Substitutions in a minibinder against a HIT domain-containing protein

The target was a HIT (histidine triad) domain-containing protein, and the binder was a helical miniprotein of 87 residues.

Target sequence: MATIFSRIITGEIPSYKVAENDQFYAFLDINPLAKGHTLVVPKCEVDYIFDLEDNELAAMHVFAKSVALAIQKVFPCKKVGEAVIGLEVPHAHIHLIPIQKESDMIFSNPKLKLTNEEFVEVATAINQAWEGGDK

Starting binder sequence: HEEKVSAKELMLAAVQLYMEYEEPAYYDIVNKVIDKLAEYGEMTEEEYEELLENVEEEMKDEEELEAFEEVKEELKEFYKEVAEEQQ

The site combined nonpolar target residues (I4, I13, P14, Y16, I30, V89 and P90) with polar ones (R7, E12, N31 and E88). In the starting model, the binder's first helix ran across it from target P14 to E88, while the second helix met target I4 and R7. All structures were computed, and the effect of each substitution was inferred from those predictions rather than measured. Each variant was compared with its parent, the best design up to that point.

1. The predicted affinity of the K8Q, V15I, Q16E variant decreased. In the parent, binder K8 lay against target P14, V15 sat among target I4, I13 and I30, and Q16 hydrogen-bonded to target N31. Isoleucine may have crowded a snug position, but the variant could not be placed reliably and no substitution was isolated.

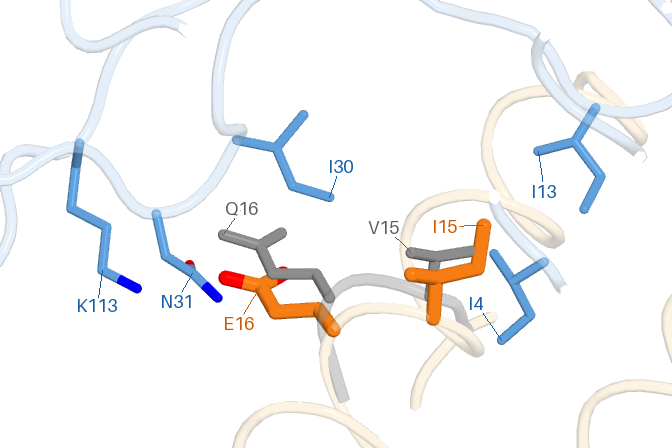
V15I and Q16E are shown near target I4, I13, I30 and N31, with old side chains gray, new ones orange and target residues blue. Each close-up shows one of several predicted models, with close polar atoms joined by dashes; only those that persist from model to model count as bonds in the text.

2. Were the binder to take on K8R, E9D and A38P, the expected result would be a loss of binding. Binder K8 had rested on target P14, whereas E9 and A38 only grazed target N116 and E12, respectively. The new contacts were uncertain, although proline, which lacks a backbone amide hydrogen, could have disturbed the second helix.

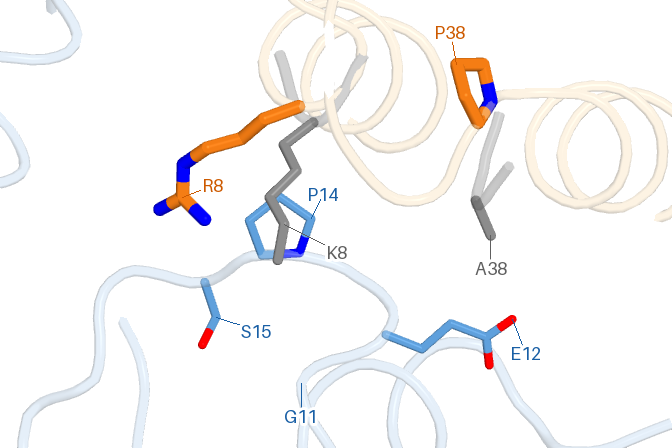
K8R and A38P are shown beside target G11, E12, P14 and S15.

3. With L12F, Y18G and A38P, affinity was predicted to fall. Binder L12 had covered target P14 and Y16, and Y18 had hydrogen-bonded to the backbone of target E88. No dependable complex emerged. Glycine removed the tyrosine side chain altogether, and both glycine and proline tend to destabilize helices, so several causes were plausible.

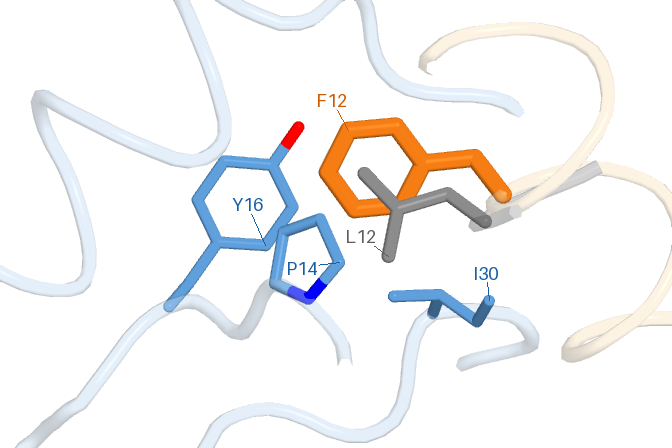
L12F is shown with target P14, Y16 and I30.

4. The modelled affinity of the M11H, L12I, M19R variant decreased sharply. All three first-helix residues had supplied packing: M11 and L12 around target P14, and M19 against target E88 and V89. The variant's placement was unresolved, but exchanging two methionines for polar side chains probably cost more than any attraction between arginine and target E88 could repay.

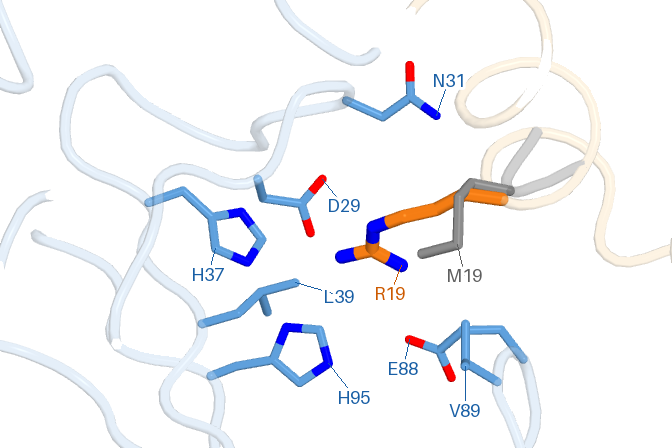
M19R is overlaid on the parent's pose near target D29, N31, E88 and V89.

5. Introducing M11K, M19Q and I34L led to a predicted loss of binding. The same two methionines again became polar, while binder I34, which had lain against target R7 and I13, changed its branching. Lost nonpolar contact was a reasonable inference, though there was no trustworthy pose to confirm it.

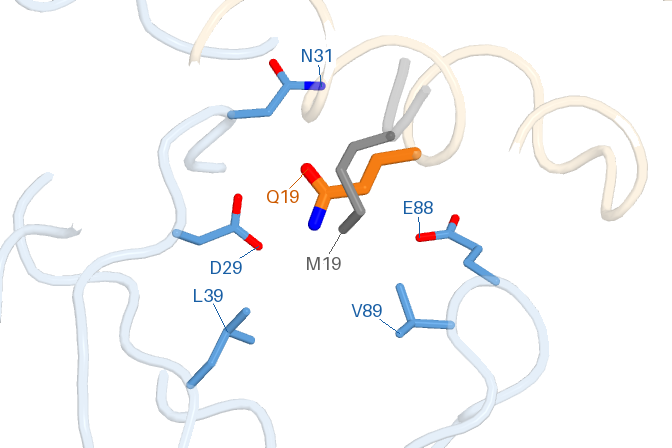
M19Q is shown among target D29, N31, L39, E88 and V89.

6. When the binder carried E3P, Q16K and Y27E, its computed affinity rose. Binder K16 kept the contact with target I30 and packed against target N31, with a hydrogen bond to it now involving the backbone. In the second helix, E27 still touched target I4 and P90 but lacked the tyrosine's hydrogen bond to the I4 backbone. Loop position 3 made no persistent contact in either form. Elsewhere, binder E22 and P24 reached target V89 and E88, respectively, while Y18 left target E88 and V15 left target I13. The gain could not be assigned to one substitution, and all three were carried forward.

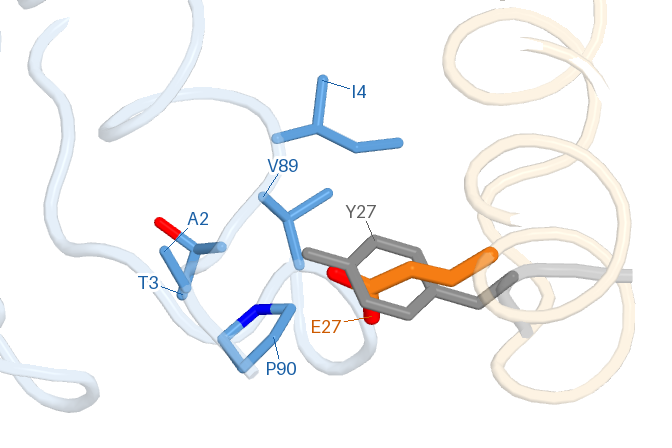
Y27E is shown near target T3, I4, V89 and P90.

7. The predicted affinity of the M19A, E27Q variant decreased. In the new parent, binder M19 contacted target D29, and E27 contacted target I4 and P90. Alanine would lack methionine's reach, and glutamine removed a charge, but the modelled complex was too uncertain to distinguish these effects.

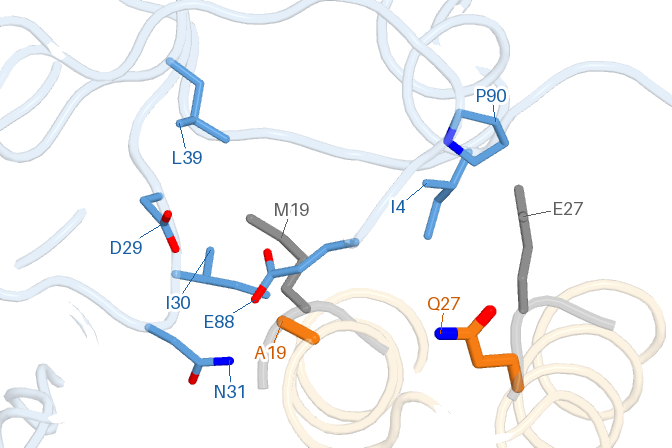
M19A and E27Q are shown with target I4, D29, E88 and P90.

8. Were the binder to acquire E20R and E27S, weaker binding would be expected. Binder E20 had only brushed target N31, while E27 had leaned on target I4 and P90. The new arrangement was ill defined, and either the charge reversal or serine's shorter reach might have been responsible.

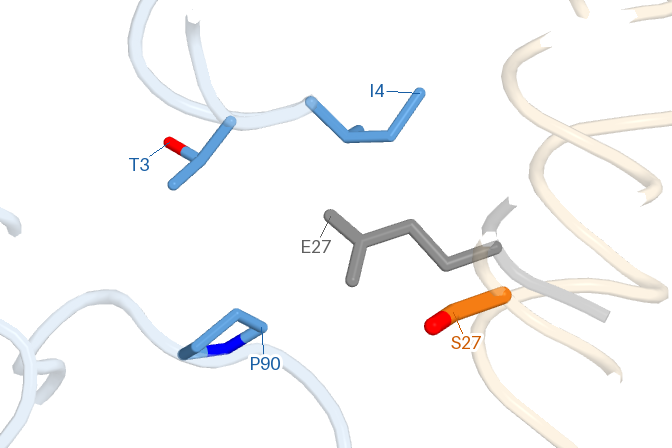
E27S is shown beside target T3, I4 and P90.

9. With Y18V, V30F and N31E, affinity was predicted to fall steeply. Binder Y18 and V30 had both pressed on target I4, and binder N31 had hydrogen-bonded to target R7. Shrinking one neighbor of target I4 while enlarging the other may have spoiled their fit, although no reliable structure was obtained.

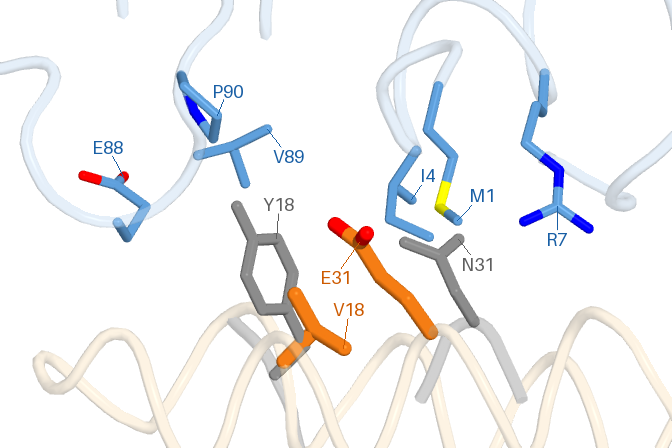
N31E and Y18V are shown with target M1, I4, R7 and E88.

10. The computed affinity of the Y18I, E22K, D35Y variant decreased greatly. Binder Y18 had contacted target I4, loop residue E22 had contacted target V89, and D35 had formed a salt bridge with target R7. Tyrosine could not preserve that charge pair, and lysine might have been unfavorable in the loop. Without a credible pose, these remained conjectures.

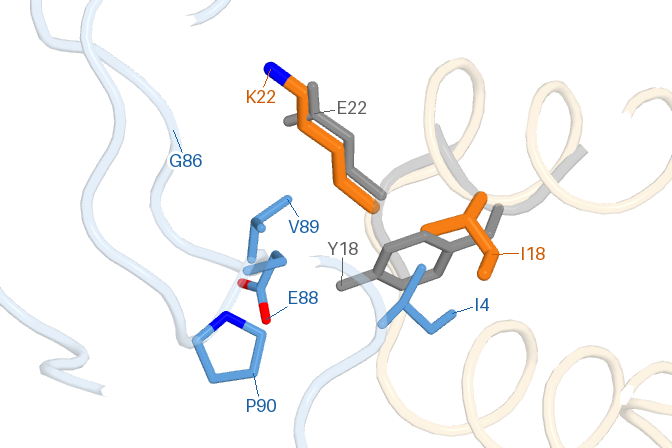
Y18I and E22K are overlaid on the parent's pose near target I4, E88, V89 and P90.

11. Introducing M11Q, L12W and V15L produced a large predicted loss of binding. These first-helix residues had together covered target P14, Y16, I4 and I30. The variant found no well-defined position, perhaps because tryptophan and leucine overfilled the space while glutamine made the surface more polar.

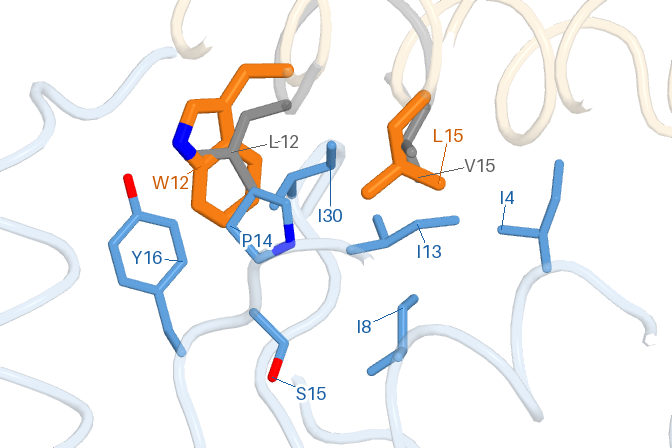
L12W and V15L are shown against target I4, I13, P14, Y16 and I30.

12. When the binder carried N31L, F78E and E85Q, its modelled affinity rose. In the fourth helix, E85 had scarcely reached target N116, whereas neutral Q85 hydrogen-bonded to its backbone and lay against target T115. Unlike glutamate, glutamine can donate a side-chain hydrogen bond, which may have helped. Binder L31 gave up the hydrogen bond to target R7, and position 78 stayed out of steady contact. Binder E81 gained a salt bridge with target K113, and M19 reached target V89, although some other packing was lost and binder K16 approached the like-charged K113. The three substitutions, inseparable in their effects, entered the parent.

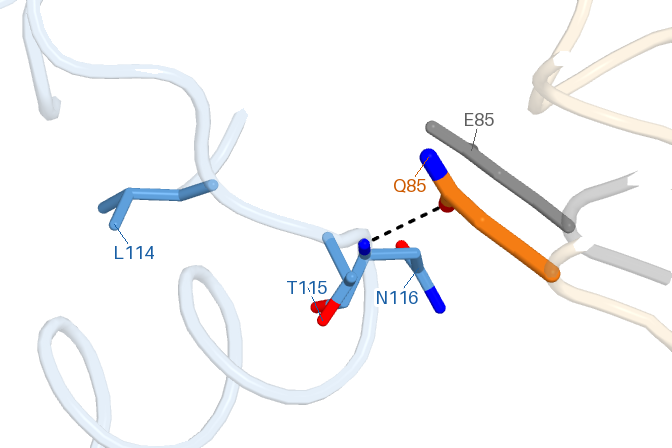
E85Q is shown beside target L114, T115 and N116.

13. The predicted affinity of the L12A, E27P, E81M variant decreased markedly. Alanine removed most of the side chain that had covered target P14 and Y16, and methionine could not retain the salt bridge to target K113. Binder E27 had only skimmed target E88, but proline there might have strained the second helix. The resulting contacts could not be established.

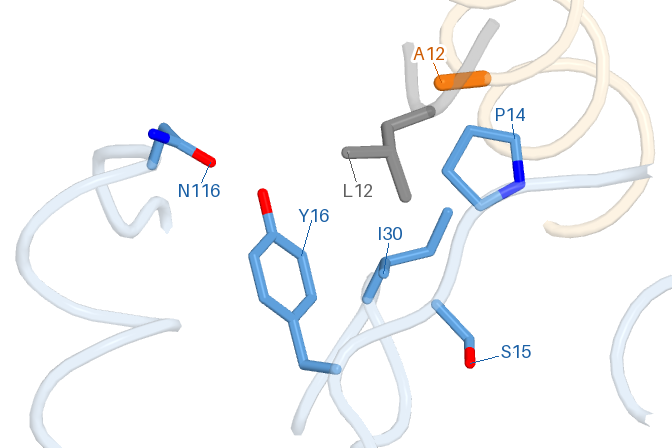
L12A is shown with target P14, S15, Y16 and I30.

14. Were the binder to take on L12M, E20Q and A38M, a loss of binding would be expected. Binder M12 added target S15 to leucine's contacts, Q20 hydrogen-bonded to target N31, and M38 reached target E12 and I13, where alanine had made no lasting contact. However, binder E9 and Q85 both lost hydrogen bonds to target N116, which may have outweighed the added contacts.

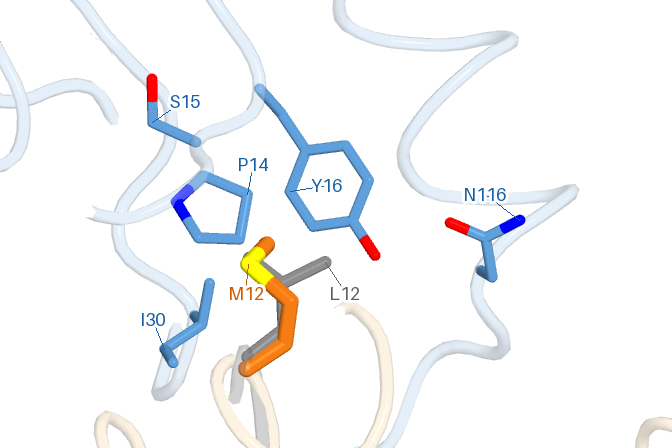
L12M is shown near target P14, S15, Y16 and N116.

15. With E9L and E20Q, affinity was predicted to rise. Binder L9 kept glutamate's packing against target N116 without its hydrogen bond. Farther along the first helix, Q20 turned a marginal contact with target N31 into packing and a hydrogen bond, as suits two amides. Binder K16 also no longer lay close to target K113. Either substitution could have contributed, and both were retained.

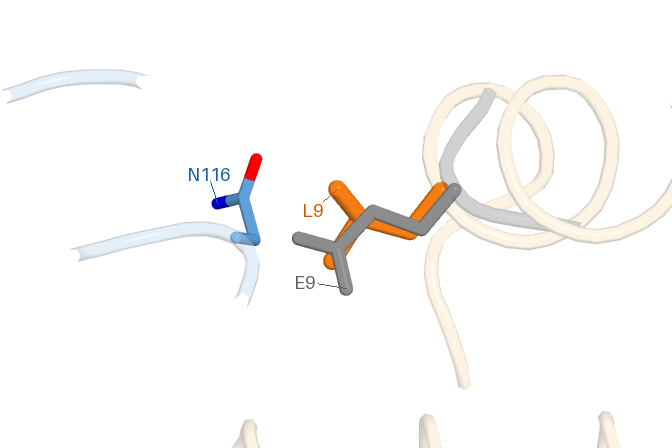
E9L is shown beside target N116.

16. The modelled affinity of the K8N, L12M, E22G variant decreased substantially. Binder N8 still met target P14, M12 again added target S15, and G22 lightly touched target E88, where glutamate had been disengaged. Binder V15 and Y18 gained contacts, but M19 left target E88 and V89, and Q20 lost its packing on target N31. A more flexible loop may have unsettled that end of the first helix.

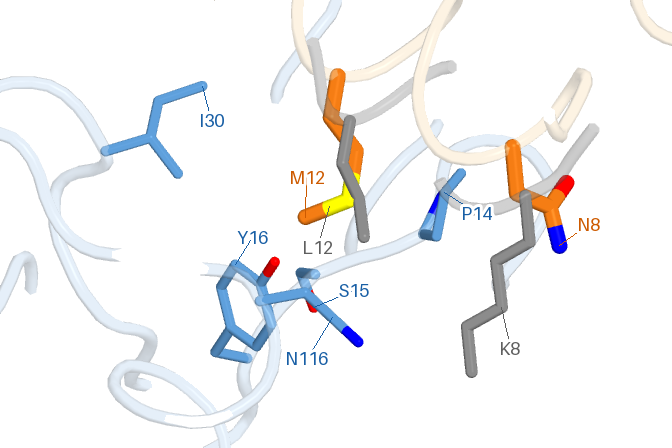
L12M and K8N are shown with target P14, S15 and Y16.

17. Introducing A7S, L12M and Y18F brought a severe loss of computed binding. Binder position 7 remained without steady contact, M12 preserved leucine's partners, and F18 added target V89 to the contact with I4. Binder V15 and E27 also gained interactions. Against this, L9 lost its packing and Q85 its hydrogen bond at target N116, and Q20 no longer packed against target N31. These exchanges did not clearly explain so large a decline.

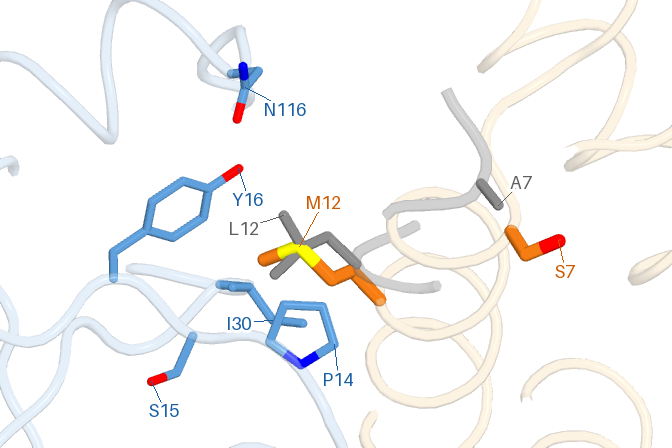
L12M and A7S are shown with target P14, Y16, I30 and N116.

18. When the binder carried L9I, Q20E and L31F, its predicted affinity fell sharply. Binder I9 still contacted target N116, and F31 settled against target M1 and I4, where leucine had only grazed R7. Yet E20 lost the hydrogen bond to target N31, and Q85 lost its bond to the target N116 backbone, suggesting that added aromatic packing could not replace these polar contacts.

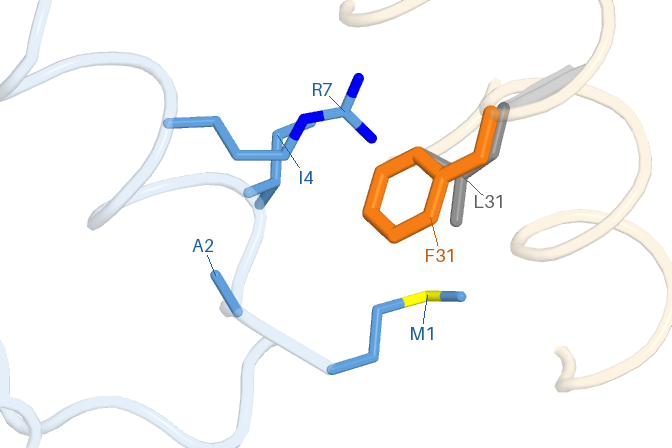
L31F is shown beside target M1, A2, I4 and R7.

The best design overall was variant 15, which carried E3P, E9L, Q16K, E20Q, Y27E, N31L, F78E and E85Q. Its interface was modelled with confidence, and its predicted binding was far better than that of the starting design.

Final binder sequence: HEPKVSAKLLMLAAVKLYMQYEEPAYEDIVLKVIDKLAEYGEMTEEEYEELLENVEEEMKDEEELEAFEEVKEELKEEYKEVAEQQQ

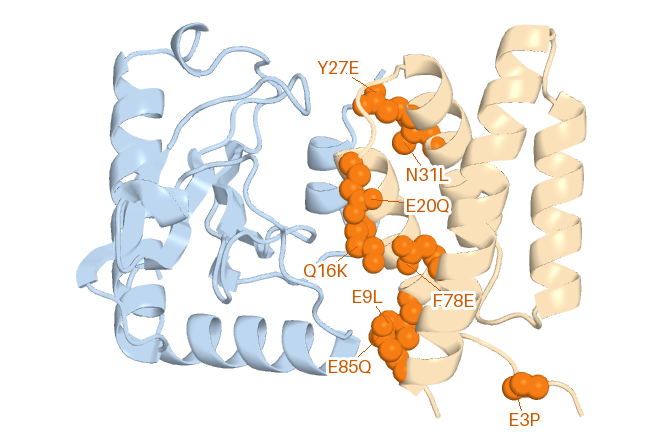
The final complex is shown with the target pale blue, the binder pale orange and side chains that differ from the start as orange spheres.

Taken together, the predictions favored a first helix with a closely fitted, largely nonpolar face: M11 and L12 over target I13, P14 and Y16, V15 and Y18 against target I4, and the long M19 reaching target F5, E88 and V89. Binder K8 and L9 extended this packing to target P14 and N116. Around that face, they favored K16 and a neutral amide at position 20 beside target N31, and another amide at position 85 for the target N116 backbone. The second helix retained I34 against target I13 and an acidic D35 paired with target R7.

The predictions disfavored variants with polar replacements for the two methionines, larger residues at position 15, replacements for L12 or Y18, or proline in the second helix. Because substitutions always came in groups, these were trends rather than isolated effects. Additional packing alone was a poor guide, since every well-defined variant that lost the hydrogen bond from binder Q85 to target N116 was predicted to bind more weakly, whatever contacts it gained.